Client: The target is a bacterial thioesterase domain-containing protein.

Target sequence: MDEFPENAVEMINELLGGFNKSMGLHFVKAAPNEFIAEIEINERHLQPYGIVHGGVYSGMIETLCSTGAALNVFSEGKSAVGLENTTSFLRAVRSGTLRCTARPVLTGRRSHVWEAQVTDDRDRLVATGRVRLMVLEPGSEADGITVELNRNSER

Starting minibinder sequence: SRKRTIKPVLSFQVPADGVTKADVEAEAERLAEELSRPNAPVKVLAVWKSRGYWTAVMVRYIIEDVD

Here is the predicted structure of the unmutated complex.
């Protein structure tokens, strides 16, 4: 049985940084089969004509799909990196909250496919996307610092 | 004052056979204390078991004074 930690949402939000933090991305659900995150729209998200930049949608979809894949393989010491992101923009948005929901489509040994939908605060579909990811074996240089726990003299 | 978080993520996995959650939590807390510095504490974020392994995740924060 695959388990996530009871504080998975807190853990993910603590680990967000860089681009995702700059976008104001905030996760609200993390389960093996469903991830949900939100952005409160403000000026930094808008392209020059005053609608949300397409890159915000692509960025949300990339992050949720990548996070979903990575966390699902993390206990095996594996990681995931995006290979392809296809996003369709369906409705212009100027303000409010964007909600992205991601679910796995295929969770293979070597690759994952995840899909996501973005809705506005009236639950209208404003973007959809699909991300293909490669599963990386342990020892790839995608992770942070690894600490050895079970040296004989330490336990 | 305002905190800033600059995170190298620290993690480890150990086989779960013969190892309890409390064992892993204690080791993670010990490592967090050992690795901490006055303005850069390390905190344990999560410990959980999946697929025969325990996983622990820790993060280093960088605390800066802000007026």
């Amino acid at each position: 049985m695959d388990e996530f930690p009871e504080n998975a949402v807190e853990m993910i939000n603590e680990l967000l940084g860089g681009f995702n933090k700059s976008m104001g991305l905030h996760f609200v659900k993390a389960a093996p089969n469903e991830f949900i995150a939100e952005i409160e729209i403000n000026e930094r998200h808008l392209q020059p004509y005053g609608i949300v930049h397409g890159g915000v949608y692509s960025g949300m979809i990339e992050t949720l799909c990548s996070t979903g894949a990575a966390l699902n393989v993390f206990s095996e010491g594996k990681s995931a990196v995006g290979l392809e992101n296809t996003t369709s923009f369906l409705r212009a948005v100027r303000s409010g909250t964007l909600r992205c929901t991601a679910r796995p489509v295929l969770t293979g040994r070597r690759s994952h496919v995840w899909e996501a939908q973005v809705t506005d605060d009236r639950d209208r579909l404003v973007a959809t996307g699909r991300v293909r990811l490669m599963v990386l074996e342990p020892g790839s240089e995608a992770d942070g610092i690894t600490v050895e726990l079970n040296r004989n003299s330490e336990r | 004052s305002r905190k800033r978080t600059i995170k190298p993520v620290l993690s480890f996995q150990v086989p779960a056979d013969g190892v309890t959650k409390a064992d892993v939590e204690a080791e993670a807390e010990r490592l967090a204390e050992e690795l901490s510095r006055p303005n850069a504490p390390v905190k344990v974020l999560a410990v959980w078991k999946s697929r025969g392994y325990w996983t622990a995740v820790m993060v280093r924060y960088i605390i800066e004074d802000v007026d």

Consultant: All structures and binding outcomes here are computational estimates, and none has been measured.

Client: The first design changes the binder from T to V at position 5 and Y to R at position 53. T5, on strand 1, has no steady target contact; Y53, on strand 3, grazes the target's S75.

Consultant: Predicted binding is improved, and this design becomes the reference. V5 and R53 touch no more than their predecessors, but the binder's W48 gains a hydrogen bond to the target's E3 backbone and V59 packs against the target's L15. Neither substitution can be credited alone.

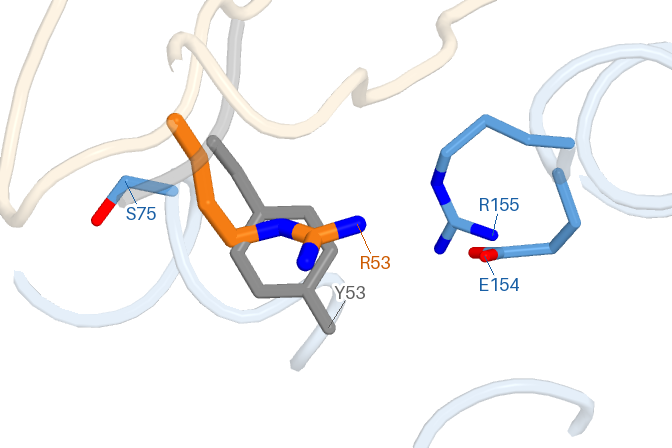
Y to R at position 53 beside target S75, E154 and R155, with the old side chain gray, the new one orange and target residues blue. Throughout, dashed lines are the polar contacts of just the one model drawn; the text counts only contacts that most of the models share.

Client: What about T to S at position 55? This strand 3 threonine rests against the target's F74.

Consultant: That is a predicted gain, and it carries forward. Serine still meets F74, while the binder's R51 loses its salt bridge to the target's D2. Dropping a methyl group might ease the fit, but the contacts do not explain the gain.

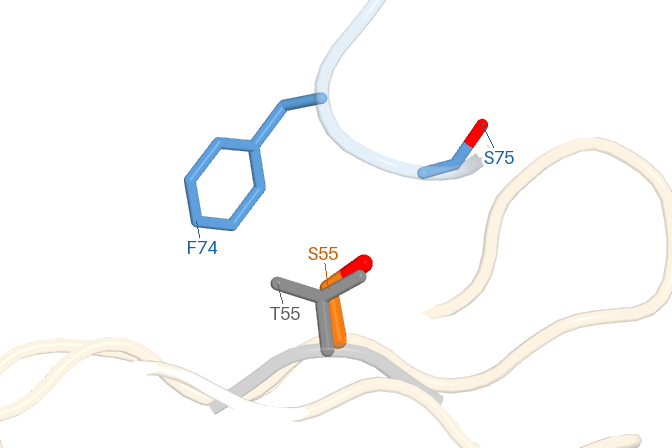
T to S at position 55, with target F74 and S75.

Client: And V to I at position 5, where valine makes no lasting target contact?

Consultant: Predicted binding is unchanged, so valine stays. Isoleucine does not engage the target either, and a few contacts gained elsewhere make no clear difference.

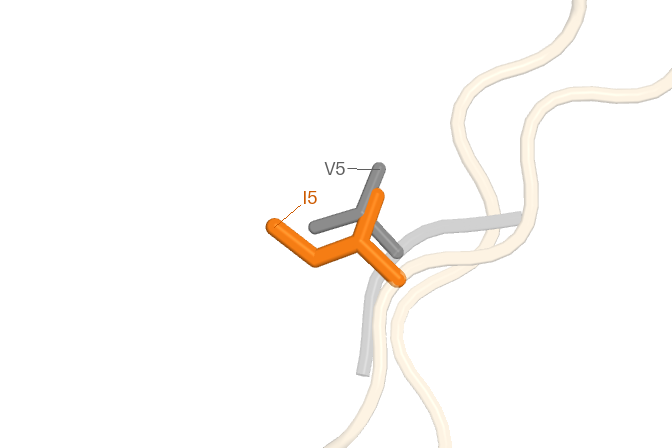
V to I at position 5, with no target residue near enough to draw.

Client: Next is R to F at position 30, a helix position without a steady target partner.

Consultant: This is expected to hurt, and R30 is kept. Phenylalanine finds no partner either. An exposed aromatic ring may suit the helix surface poorly, though no contact accounts for the loss.

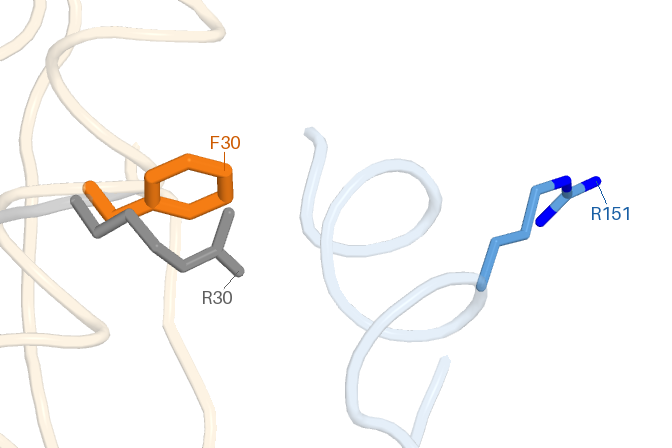
R to F at position 30, with target R151.

Client: Take E to Q at position 34 with L to G at position 45. Helix residue E34 has no regular contact. L45, on strand 2, packs against the target's M11, E14 and L15, and its backbone hydrogen-bonds to the target's N7.

Consultant: The pair is predicted to be severely damaging and is dropped. No reliable bound arrangement emerges. I suspect the glycine, which removes a hydrophobic side chain and can loosen a strand, but the substitutions are not separated here.

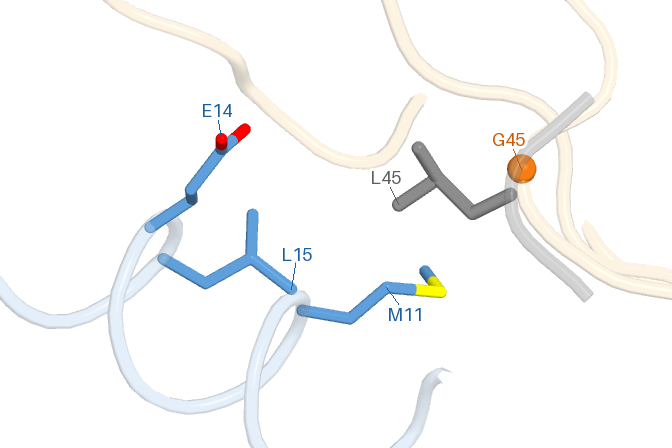
L to G at position 45, with target M11, E14 and L15.

Client: How does P to Q at position 8 fare? The strand 1 proline has no consistent hold on the target.

Consultant: It is expected to be a stronger binder and becomes the reference. Q8 packs against the target's I145. Proline lacks a backbone NH and fits strands poorly, so replacing it may also help strand 1 pair with that target loop.

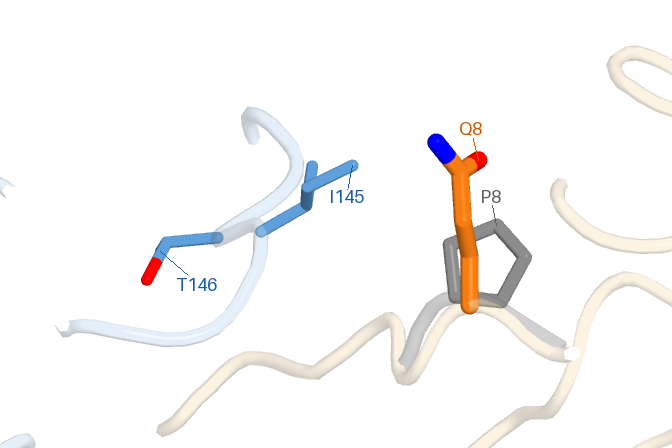
P to Q at position 8, with target I145 and T146.

Client: Consider F to H at position 12 with R to Y at position 53. F12, on strand 1, lies against the target's V147 and L149; in this reference, R53 hydrogen-bonds to the target's S75 backbone.

Consultant: Predicted binding is sharply reduced, so neither is kept. H12 only skims the target's N152, and Y53 brushes S75 without the hydrogen bond. Polar histidine is probably a poor partner for the hydrophobic pair, but either substitution could contribute.

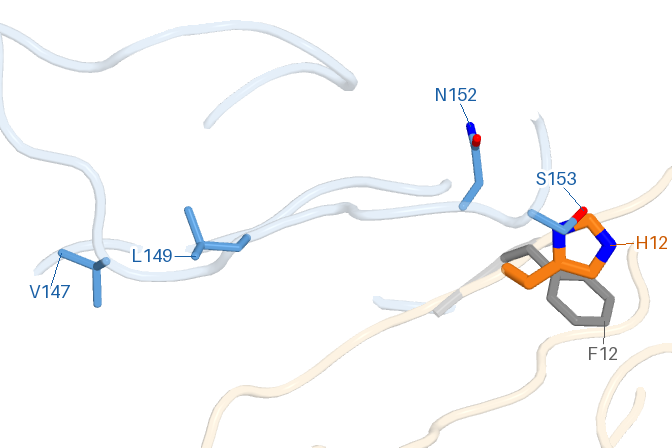
F to H at position 12, with target V147, L149, N152 and S153.

Client: What of E to R at position 27? This helix glutamate leans on the target's L149.

Consultant: The charge reversal is predicted to be tolerated, and the reference stands. R27 has no steady contact, and the binder's F12 also loses L149, suggesting some slack at this edge of the interface.

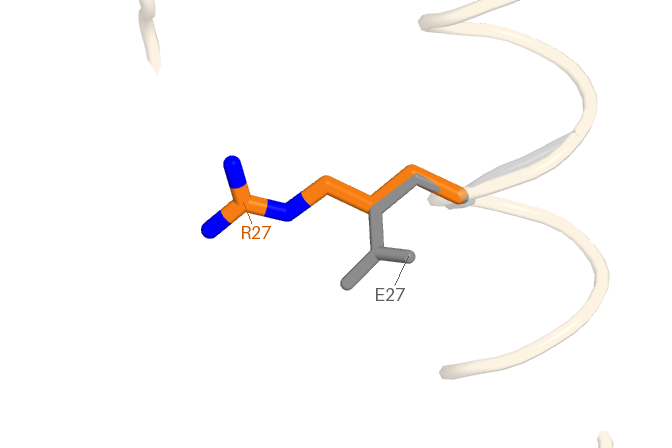
E to R at position 27, with the old binder overlaid on the new pose and no target residue close enough to show.

Client: Then L to Y at position 31, also in the helix, where leucine just reaches the target's V147 and E148?

Consultant: No predicted gain or loss follows, and leucine remains. Tyrosine settles against the target's L149, so there seems to be room for a ring but little reward.

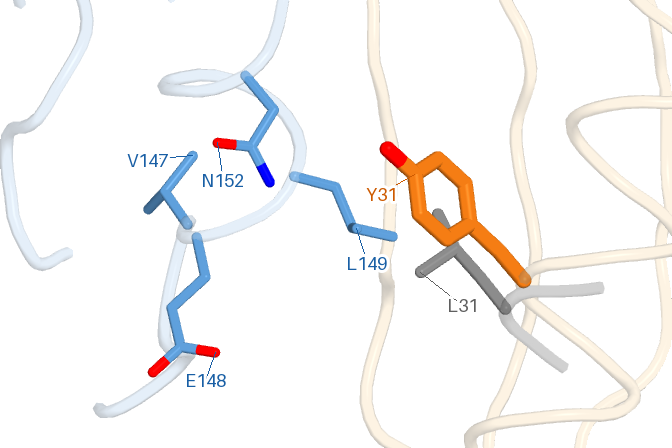
L to Y at position 31, with target V147, E148, L149 and N152.

Client: Suppose we have L to H at position 45, the leucine covering the target's M11, E14 and L15.

Consultant: That is a large predicted loss, and L45 stays. Histidine keeps the backbone bond to the target's N7 and the E14 contact but loses M11 and L15; the binder's W48 loses M11 too. This patch apparently needs a hydrophobic side chain, which also fits the glycine result.

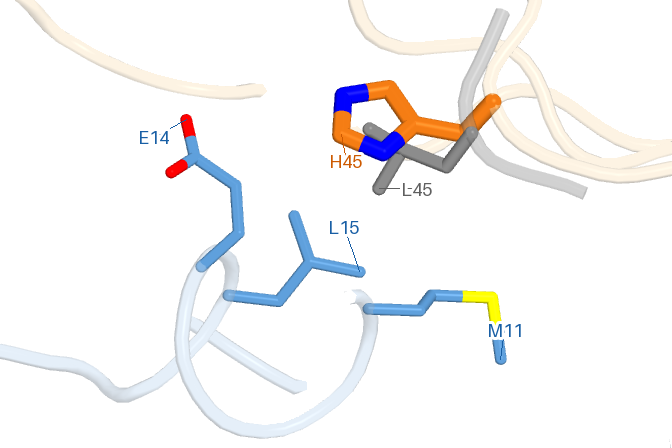
L to H at position 45, with target M11, E14 and L15.

Client: What happens with E to P at position 27, the glutamate touching the target's L149?

Consultant: Predicted binding holds level, so it is not adopted. Proline still contacts L149. Although it often disrupts helices, this position seems indifferent, accepting glutamate, arginine and proline alike.

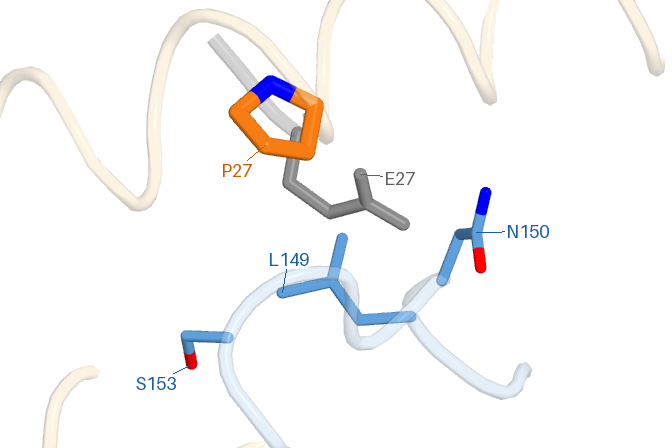
E to P at position 27, with target L149, N150 and S153.

Client: Now Q to D at position 13 with R to A at position 53. Q13, on strand 1, hydrogen-bonds to the target's F74 backbone and packs against its S75; R53 bonds to the S75 backbone.

Consultant: This is expected to be a much weaker binder and is set aside. D13 makes only glancing contacts, and A53 has no steady ones. Glutamine and arginine can donate hydrogen bonds to backbone carbonyls, whereas these replacement side chains cannot. That plausibly explains the loss, though each one's share is unknown.

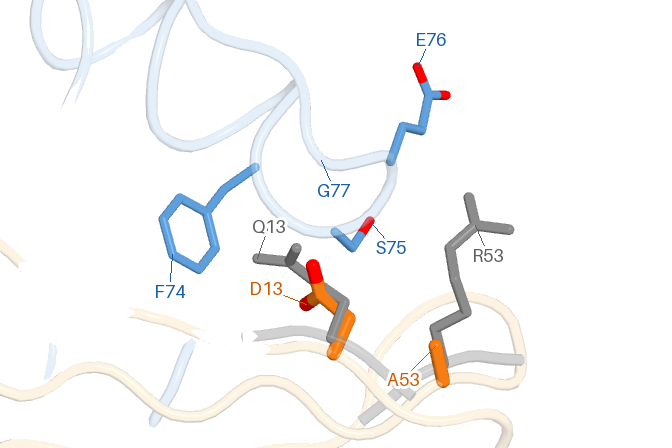
Q to D at position 13 and R to A at position 53, with target F74, S75, E76 and G77.

Client: How about D to E at position 23 with S to G at position 50? Helix residue D23 has no stable contact; S50, on strand 2, touches and hydrogen-bonds to the target's E3.

Consultant: The combination is predicted to be tolerated, leaving the reference as it is. E23 remains unengaged and G50 loses the bond, while the binder's R51 gains packing against the target's E76, perhaps compensating.

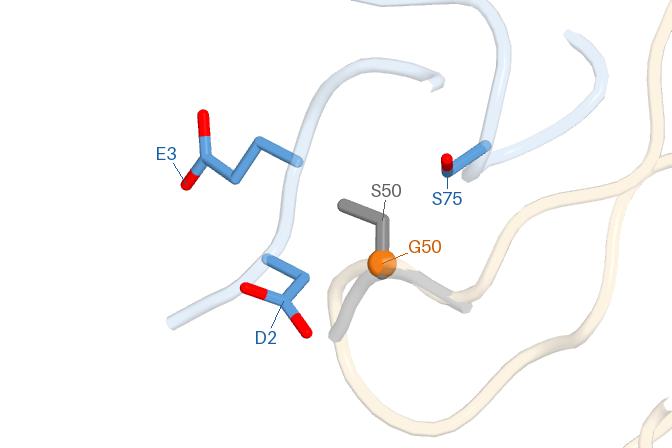
S to G at position 50, with target D2, E3 and S75.

Client: And S to A at position 50, the same serine bonded to the target's E3?

Consultant: Predicted binding is again unchanged, and serine is retained. Alanine only brushes E3, while the binder's R51 picks up contacts with the target's D2 and E76. The hydroxyl appears dispensable.

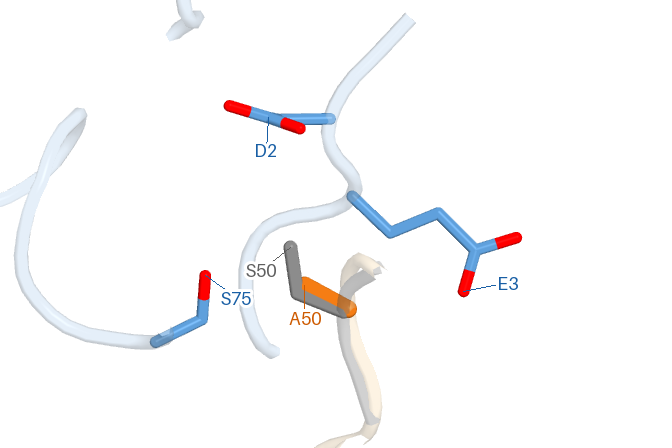
S to A at position 50, with target D2, E3 and S75.

Client: What does D to E at position 23 do alone, given that aspartate has no steady partner?

Consultant: It is expected neither to help nor to hurt, so D23 stays. Glutamate preserves the charge, and its extra length secures no contact.

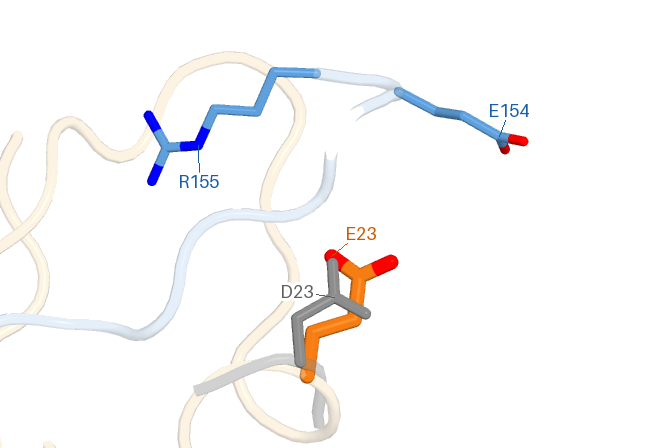
D to E at position 23, with target E154 and R155.

Client: Another design has K to A at position 7 and Y to I at position 61. K7, on strand 1, hydrogen-bonds to the backbone of the target's E14 and L16, near its like-charged K21. Y61, on strand 3, hydrogen-bonds to E14.

Consultant: Predicted binding is greatly reduced, and both are discarded. Neither new residue holds the target, and the binder's Q8 loses the target's I145. The missing hydrogen bonds probably outweigh any relief of charge repulsion and a new salt bridge from the binder's K43 to E14. The blame cannot be divided.

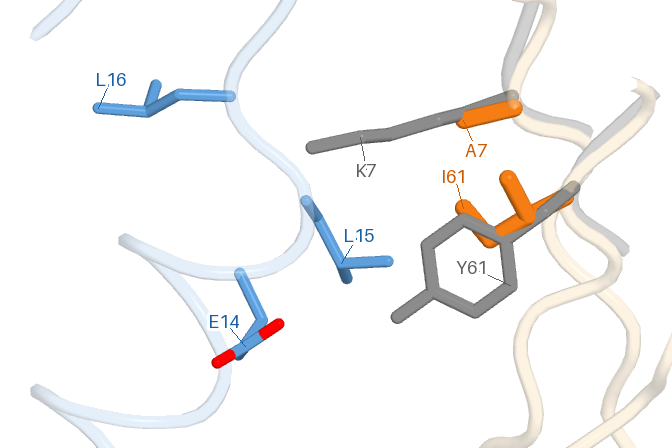
K to A at position 7 and Y to I at position 61, with target E14, L15 and L16.

Client: What about R to T at position 30 with L to F at position 35? In the helix, R30 has no steady partner and L35 lightly touches the target's V147.

Consultant: The predicted effect is neutral, and the reference is kept. T30 stays unengaged, while F35 packs against V147. As at position 31, extra bulk seems to bring little, although the substitutions could offset each other.

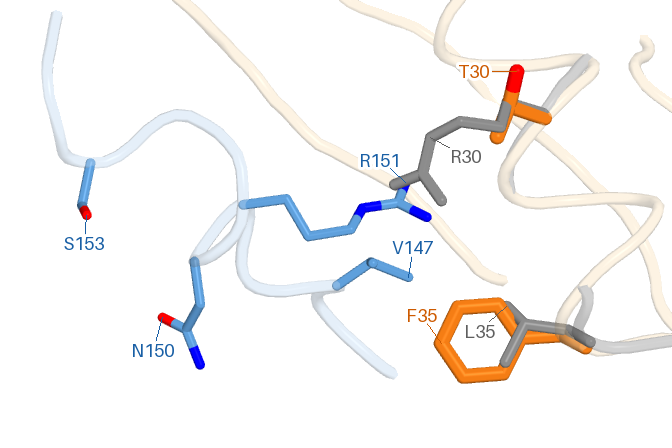
R to T at position 30 and L to F at position 35, with target V147, N150, R151 and S153.

Client: Next, V to M at position 9. This strand 1 valine contacts the target's L15 and pairs backbone to backbone with its I145.

Consultant: This is predicted to be advantageous and becomes the reference. Methionine keeps both interactions and also reaches the target's F74. Its longer, flexible side chain probably fills the hydrophobic space between L15 and F74 better.

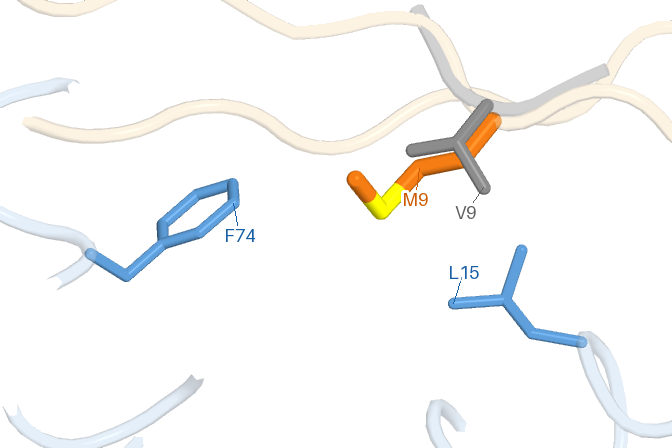
V to M at position 9, with target L15 and F74.

Client: And A to M at position 46? This strand 2 alanine sits against the target's P5 and M11.

Consultant: It is expected to hurt badly, so alanine stays. Methionine adds the target's N7 and A8, but the binder's L45 loses its backbone bond to N7, and W48 loses its hold on the target's E3 and F4. The bulk likely pushes strand 2 out of place.

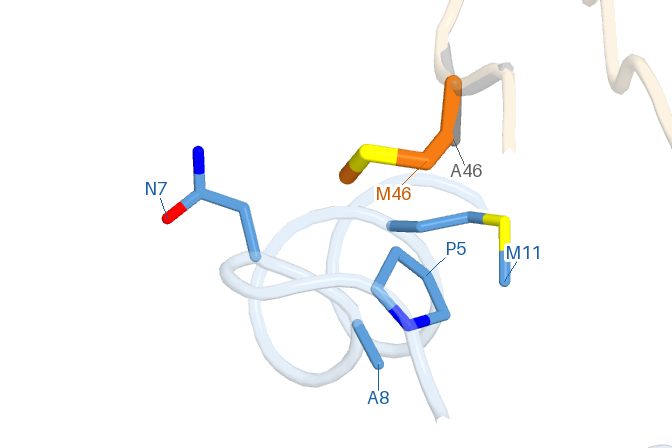
A to M at position 46, with target P5, N7, A8 and M11.

Client: Which design comes out best overall?

Consultant: The one carrying T to V at position 5, P to Q at position 8, V to M at position 9, Y to R at position 53 and T to S at position 55. It has a confidently modelled interface and is expected to be a much stronger binder than the start.

Final sequence: SRKRVIKQMLSFQVPADGVTKADVEAEAERLAEELSRPNAPVKVLAVWKSRGRWSAVMVRYIIEDVD

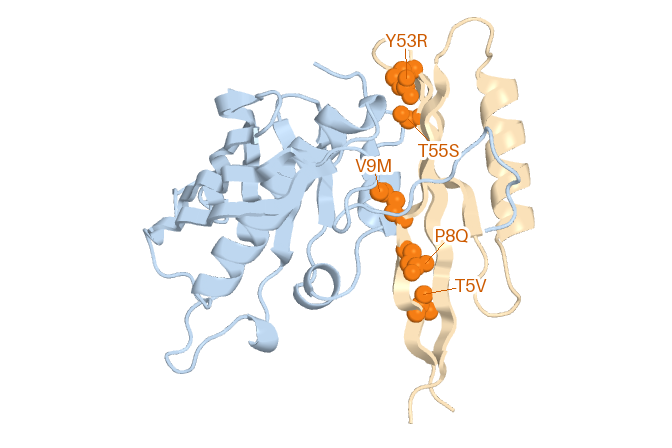
The whole final complex, with the target pale blue, the binder pale orange and side chains differing from the start as orange spheres.

Client: So what does this target want from a binder?

Consultant: The predictions favor hydrophobic cover for the target's M11, L15 and F74, supplied by the binder's M9, L45, W48, V57 and V59, with small residues at positions 46 and 55. They also favor a strand 1 that pairs with the backbone of the target's I145 and V147, with glutamine over proline at position 8 and F12 against the target's L149.

Around that core, they favor hydrogen-bond donors: the binder's K7 and Y61 toward the target's E14, and Q13 and R53 toward its F74 and S75 backbone. The evidence for these and for F12 comes from paired substitutions. Binder positions 23, 27, 31 and 50 look permissive. The changes to avoid are a polar residue or glycine at position 45, bulk at 46, phenylalanine at 30, and stripping away those donors.